User: The target is the addiction module toxin RelE from Chitinophagaceae: MSYEIVLQSEAIWDLQEAFDWYENRKKGLGFEFIEELESGYLKISEHPLRYPPINTQFRRIRINRFPYLVVYEVEGNSVIINSVRHVKRKPKY
The starting binder is a nanobody: QLQLVESGGGLVQAGGSMRLSCAASRNVDARYVGWHRQAPGKQRELVAKIFSQYALYADSVKGRFTISRDNTKNTVYLQMNSLKVEDTAVYYCAAYVFSTGKTYWGQGTQVTVSS

Folding the sequences together gives this model.
């Protein structure tokens, strides 16, 4: 039922950049961003094919409260998180 | 597979200091680490979190506790100063590992503060 989540290096860098940005705006806000991101990962791991594909390879969801998208693909029994991007940032796919 | 081992707990008199350590069994490139505690009969509560250079503390420990890390040793520390009897609890470290999307917990270490 539940898929295993695997973050690629770019996604890890993306979330660290976003964390730093929010935490510099308000102490604790970066930690809140991470909590909402984790909630998004849970949604994906339970129903990875529910969300419409962007193309033949990638799908995306928007996380709660923050204007960020999680871009992912499904590979076997794993969900590969490719990037975590601001909704206004240019896509790399 | 990742294991966290807490150490440094024990008995200390009120007003004293103690440093807890949380060592990871493997080097992981990115993680968010927190210390939690559970006093007898109470729910486990957050004490401190660290990510990158940023730290966040529970109000009850601000100014007395400091969380830090040594990436060369895969170890996170909790320096506890001006200890109070109310700080008596089992202290747990937890690490959220971004590459797996999972939280890993240690077994806990007892801290007892005597008056």
């Amino acid at each position: 039922m539940s898929y295993e989540i695997v973050l690629q290096s770019e996604a890890i860098w993306d979330l660290q950049e976003a964390f730093d940005w929010y935490e510099n705006r308000k102490k604790g806000l970066g930690f809140e961003f991470i909590e909402e991101l984790e909630s998004g990962y849970l949604k994906i791991s339970e129903h990875p094919l529910r969300y419409p594909p962007i193309n033949t390879q990638f799908r995306r969801i928007r996380i709660n409260r923050f204007p960020y998208l999680v871009v992912y693909e499904v590979e076997g029994n794993s969900v590969i998180i490719n990037s975590v991007r601001h909704v206004k940032r240019k896509p790399k796919y | 597979q990742l294991q966290l081992v807490e150490s440094g707990g024990g008995l200390v008199q009120a007003g004293g200091s103690m440093r807890l350590s949380c060592a990871a069994s493997r080097n992981v490139d990115a993680r968010y680490v927190g210390w939690h505690r559970q006093a007898p009969g109470k729910q486990r509560e957050l004490v401190a979190k660290i990510f990158s250079q940023y730290a966040l503390y529970a109000d009850s420990v601000k100014g007395r506790f400091t969380i830090s890390r040594d990436n060369t040793k895969n170890t996170v520390y909790l320096q506890m100063n001006s200890l109070k009897v109310e700080d008596t609890a089992v202290y747990y470290c937890a690490a959220y590992v971004f590459s797996t999307g999972k939280t890993y917990w240690g077994q806990g270490t007892q801290v007892t503060v005597s008056s």
Where is the site?

Reply: It covers a helical face of RelE between Ile12 and Tyr41, mixing hydrophobic and polar side chains, and the strand from Glu4 to Leu7. Numbering is sequential along each chain, not by an antibody scheme. All structures and outcomes here are computed rather than measured, so real binding may differ.

User: With the starting nanobody as the template, what does Tyr54→Gly in CDR2 do?

Reply: The template has no reliable pose, so Tyr54's partners are unknown. The variant ranks lower. Its placement is also uncertain, leaving no contacts to explain why.

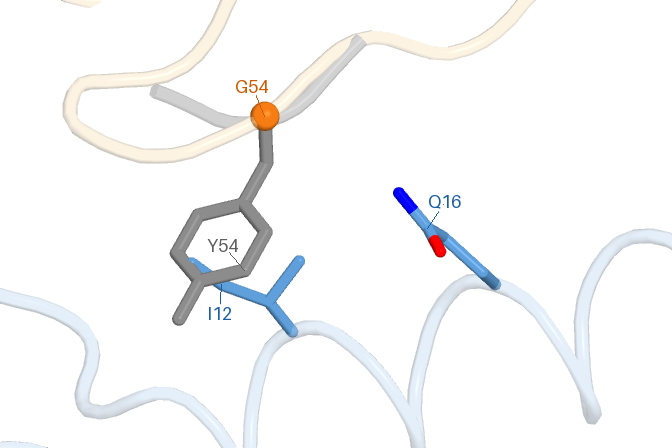
Tyr54→Gly near target Ile12 and Gln16, with the old binder overlaid on the new pose (old side chain gray, new orange, target blue). Each close-up shows one of several predicted models, with close polar atoms joined by dashes; only those that persist from model to model count as bonds in the text.

User: What about Phe98→Leu in CDR3?

Reply: Phe98 likewise has no assignable contacts. Predicted binding is reduced, and the binder still lacks a dependable pose.

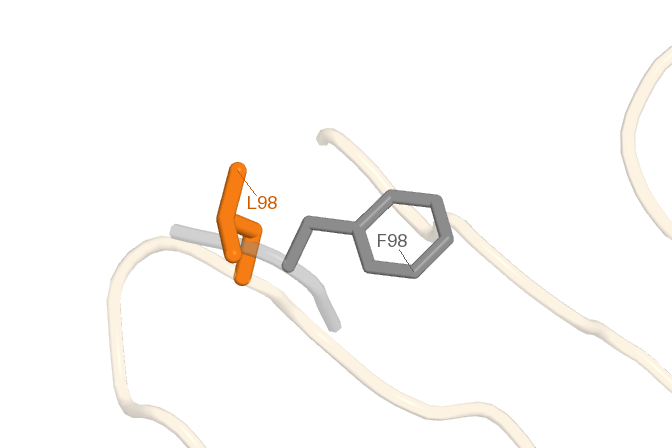
Phe98→Leu, with the old binder overlaid and no target residue near enough to draw.

User: And Phe98→Met?

Reply: Replacing the same phenylalanine with a flexible side chain ranks worse. The pose remains unresolved, so the cause does too.

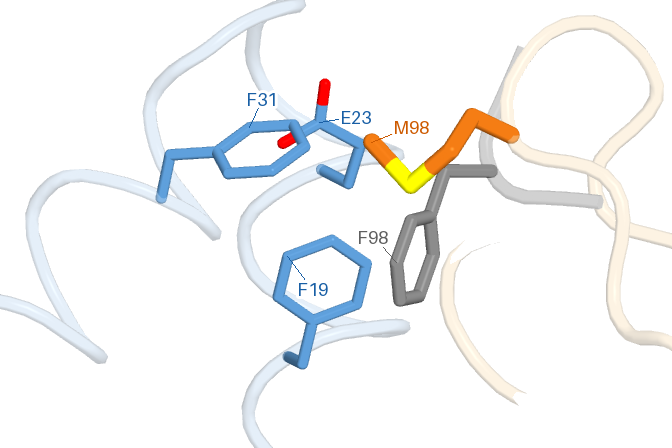
Phe98→Met in overlay, with target Phe19, Glu23 and Phe31.

User: What happens with Gly101→Ala in CDR3?

Reply: Gly101 has no known partner. Predicted binding is greatly improved, and this variant becomes the template. A defined pose appears, with Ala101 against target Ile5 and Tyr41. The methyl group may fill a small hollow between strand and helix, and alanine may also restrain a loop that glycine leaves flexible.

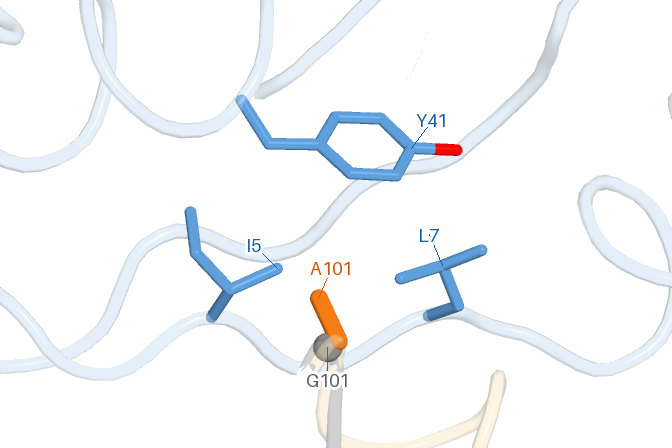
Gly101→Ala with target Ile5, Leu7 and Tyr41.

User: How does Ser52→Arg in CDR2 fare?

Reply: Ser52 makes no lasting contact with RelE. The variant ranks higher and is carried forward. Arg52 forms a salt bridge with target Asp20, which also gains a hydrogen bond from binder Tyr54, while binder Arg31 loses one to target Gln16. The benefit could come from the charge pair or from the rearrangement around it.

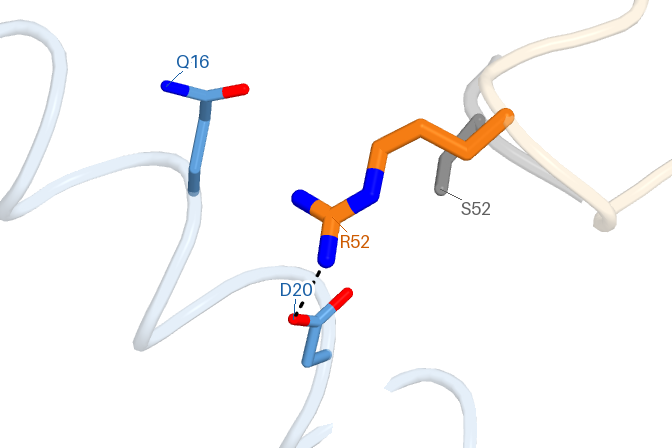
Ser52→Arg with target Gln16 and Asp20.

User: And Tyr32→Ile in CDR1?

Reply: Tyr32 rests against target Ile34. Predicted affinity is much higher with the mutation, which joins the template. Ile32 touches both Phe31 and Ile34 of RelE, suggesting that a compact, branched hydrocarbon fits this hydrophobic patch better than a long ring with a polar tip.

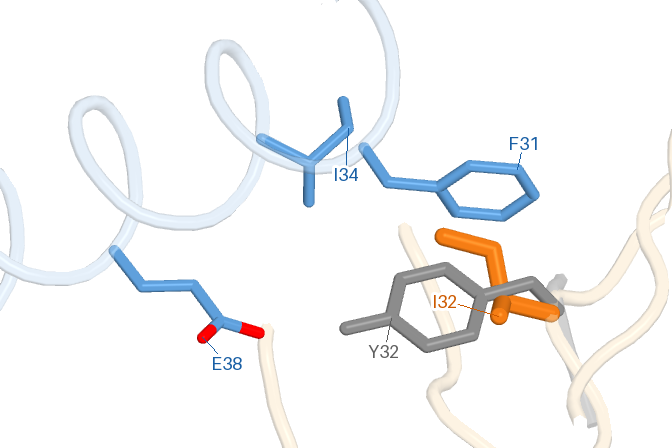
Tyr32→Ile with target Phe31, Ile34 and Glu38.

User: What does Phe98→Leu do on this template?

Reply: Phe98 now lies against target Leu15 and Ile34. Predicted binding is essentially unchanged, and the template keeps phenylalanine. Leucine retains only the Leu15 contact, while binder Tyr54 trades its hydrogen bond to target Asp20 for contact with Asn24. Leucine seems adequate in this setting, though it ranks lower in the starting design: a mutation's effect can depend on the rest of the binder.

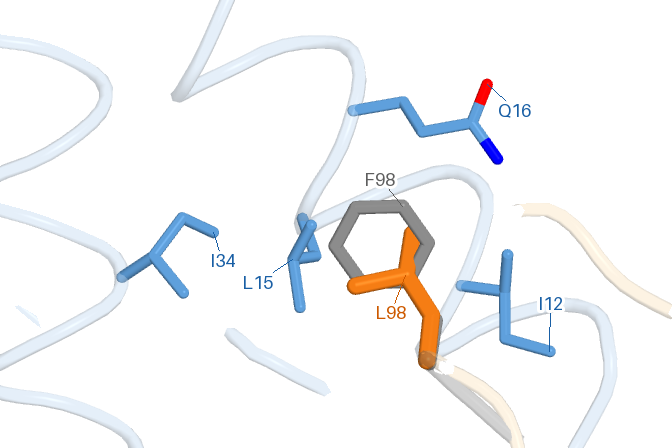
Phe98→Leu with target Ile12, Leu15, Gln16 and Ile34.

User: What about Ile32→Glu?

Reply: Ile32 sits on target Phe31 and Ile34. This mutation is predicted to destabilize the complex severely. The binder shifts, and Glu32 makes a backbone hydrogen bond to target Gln16. Binder Phe51 picks up target Leu15, but binder Tyr54, Leu56 and Ala101 lose their respective links to target Asp20, Gly28 and Tyr41. Burying a charge on the hydrophobic patch is probably too costly.

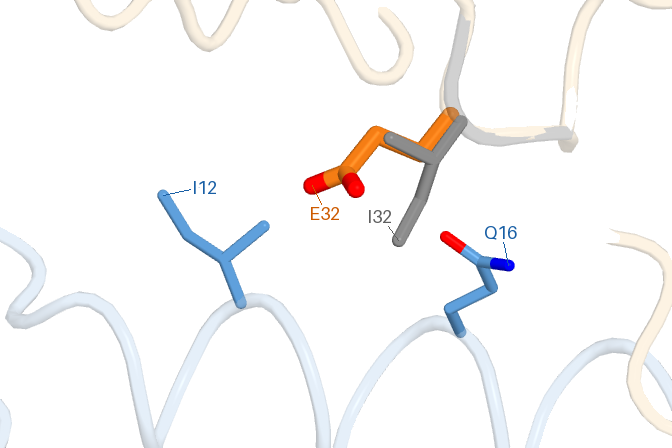
Ile32→Glu in overlay, with target Ile12 and Gln16.

User: How about Tyr96→Lys in CDR3?

Reply: Tyr96 leans on target Ile34 and Glu38. The variant ranks lower. Lysine still touches Glu38 and adds a salt bridge to it, but loses Ile34. The charge pair apparently cannot make up for the ring's packing.

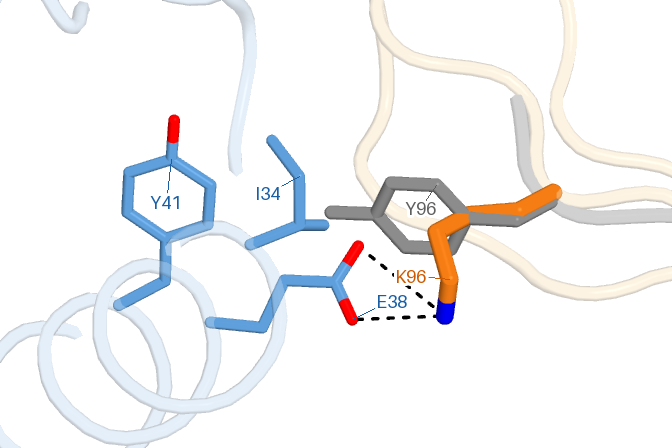
Tyr96→Lys with target Ile34, Glu38 and Tyr41.

User: And Lys49→Phe in CDR2?

Reply: Lys49 lies along target Phe31 and forms a salt bridge with Glu35. Predicted affinity is far lower. The pose moves, and Phe49 meets target Leu15 instead. Lysine likely suits this spot because it offers both a hydrocarbon stem for the ring and a positive tip for the acid.

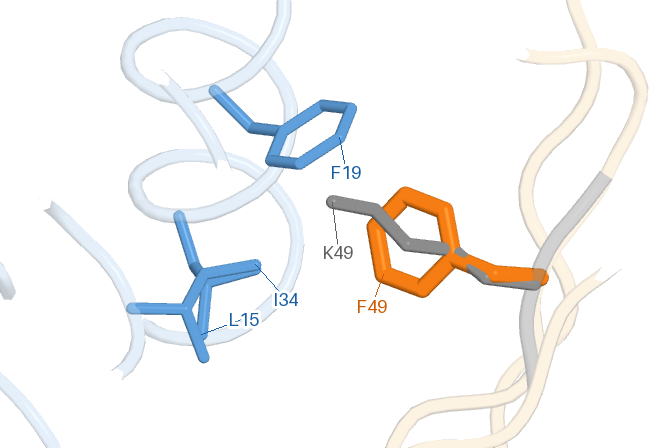
Lys49→Phe in overlay, with target Leu15, Phe19 and Ile34.

User: What does Ala101→Ile do?

Reply: Ala101 contacts target Ile5 and Tyr41. The variant ranks far worse. Isoleucine touches the same pair, but binder Tyr96 loses target Ile34, while binder Tyr54 gains packing against target Asp20. Taken with glycine, this suggests room for about one methyl group, with more bulk disturbing the neighbors.

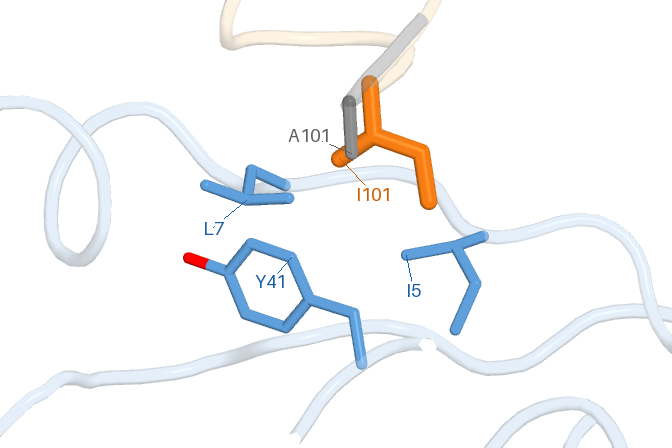
Ala101→Ile with target Ile5, Leu7 and Tyr41.

User: And Ile32→Val?

Reply: Ile32 spans target Phe31 and Ile34. Predicted binding is reduced. Valine, one carbon smaller, reaches only Phe31, so the position appears to need the right size as well as hydrophobicity.

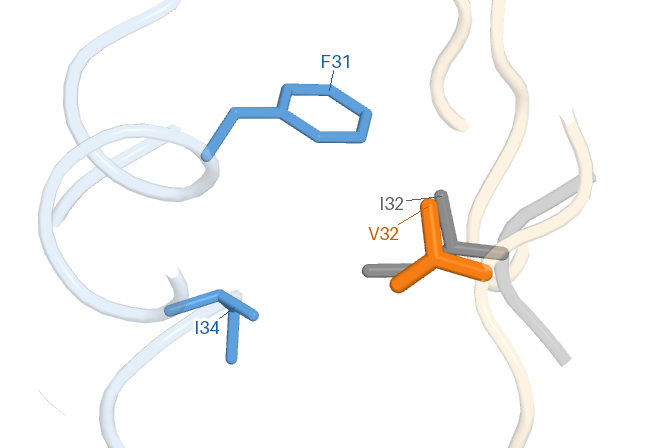
Ile32→Val with target Phe31 and Ile34.

User: What happens with Phe98→Val?

Reply: Phe98 covers target Leu15 and Ile34. With valine, predicted binding is sharply reduced. The binder repositions, putting Val98 on target Glu38 and Tyr41 and Ala101 on target Leu42. Among other changes, binder Tyr96 loses target Ile34, and binder Ser99 loses its backbone hydrogen bond to target Leu7. Valine may be too short to reach Leu15 as leucine and phenylalanine do.

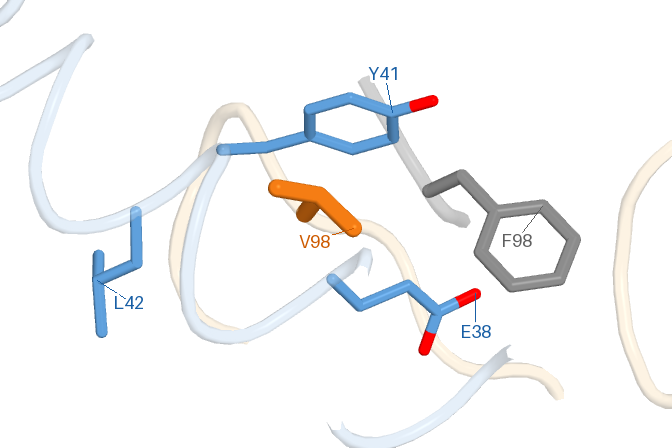
Phe98→Val in overlay, with target Glu38, Tyr41 and Leu42.

User: How does Ser99→Ala in CDR3 compare?

Reply: Ser99 is hydrogen-bonded to target Leu7, backbone to backbone. The variant ranks about level with the template, so serine stays. Alanine keeps that bond, which suggests that the hydroxyl contributes little.

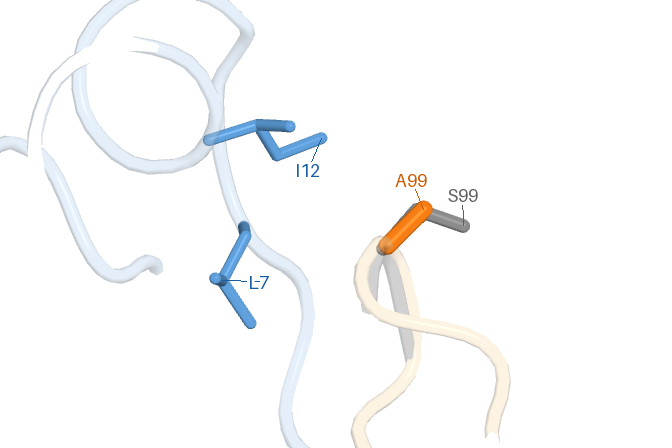
Ser99→Ala with target Leu7 and Ile12.

User: What about Arg52→Asn?

Reply: In this template, Arg52 has a hydrogen bond to target Gln16 and a salt bridge with Asp20. Predicted affinity is about the same, and arginine is retained. Asn52 has no persistent partner, so the salt bridge looks dispensable here. The contacts do not explain why arginine outranks serine yet only matches asparagine.

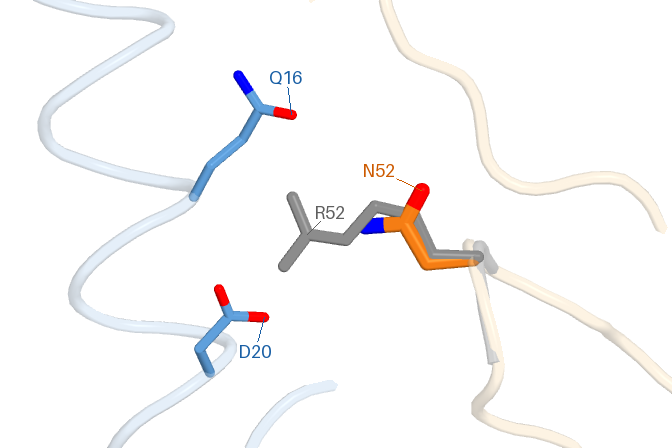
Arg52→Asn with target Gln16 and Asp20.

User: And Ser99→Tyr?

Reply: Ser99 holds target Leu7 through its backbone. This variant ranks worse. Tyrosine keeps the bond and adds contacts with target Val6 and Ile12, but binder Phe98 leaves target Ile34 and picks up Ile12. The added bulk may draw its neighbor out of a more useful position.

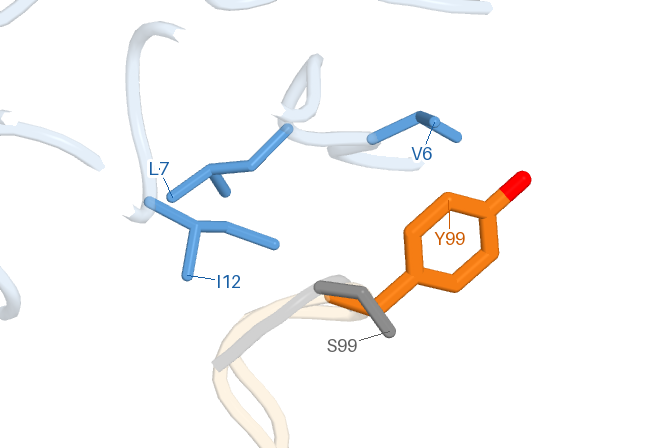
Ser99→Tyr with target Val6, Leu7 and Ile12.

User: What does Tyr96→Asn do?

Reply: Tyr96 lies across target Ile34 and Glu38. The mutation is predicted to destabilize the complex strongly. Asparagine forms a hydrogen bond to Glu38 but loses both packing contacts. Lysine keeps one and suffers less, so covering this surface seems to matter more than a polar link.

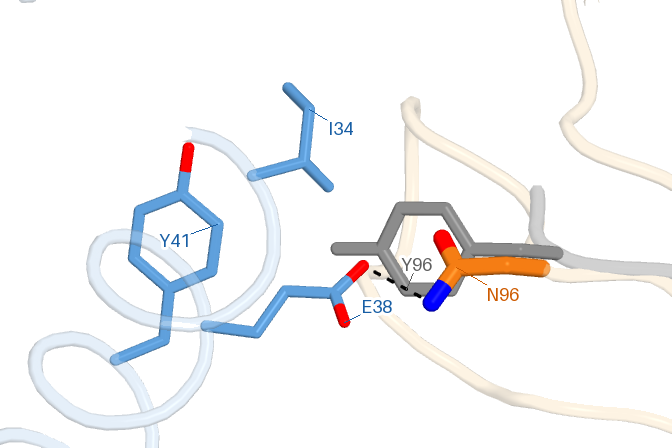
Tyr96→Asn with target Ile34, Glu38 and Tyr41.

User: Which design ranks highest overall?

Reply: The template carrying Tyr32→Ile/Ser52→Arg/Gly101→Ala ranks far above the start and has a confidently predicted interface. Its sequence is: QLQLVESGGGLVQAGGSMRLSCAASRNVDARIVGWHRQAPGKQRELVAKIFRQYALYADSVKGRFTISRDNTKNTVYLQMNSLKVEDTAVYYCAAYVFSTAKTYWGQGTQVTVSS

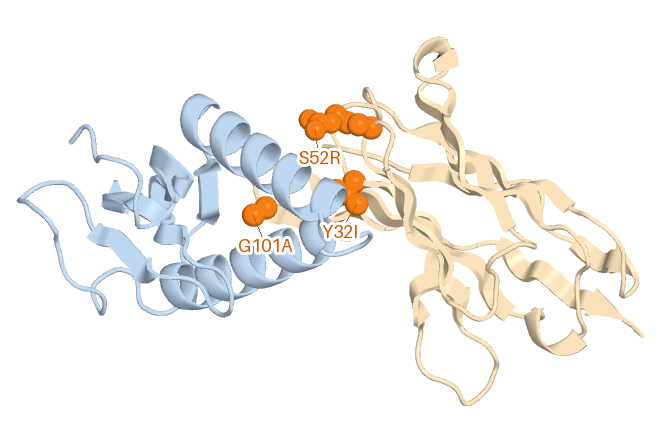
The whole complex, with RelE pale blue, the nanobody pale orange and the side chains that differ from the start as orange spheres.

User: What does this target want from a binder?

Reply: The predictions favor closely fitted hydrophobic cover over target Leu15, Phe31 and Ile34. On the binder, that means isoleucine at 32, tyrosine at 96, and phenylalanine or leucine at 98. Beside the target's strand they favor small residues: alanine at 101, and serine or alanine at 99, whose backbone pairs with target Leu7.

Binder Lys49 suits target Phe31 and Glu35 together, while position 52 accepts arginine or asparagine. Binder Phe51, Tyr54 and Leu56 also surround target Phe31, and binder Lys102 pairs with target Glu4, though no variant probes these four in a defined pose.

The changes to avoid, by these predictions, are a negative charge or a poorly sized residue at 32, phenylalanine at 49, trading the ring at 96 for a polar contact, valine at 98, bulk at 99 or 101, and glycine at 101.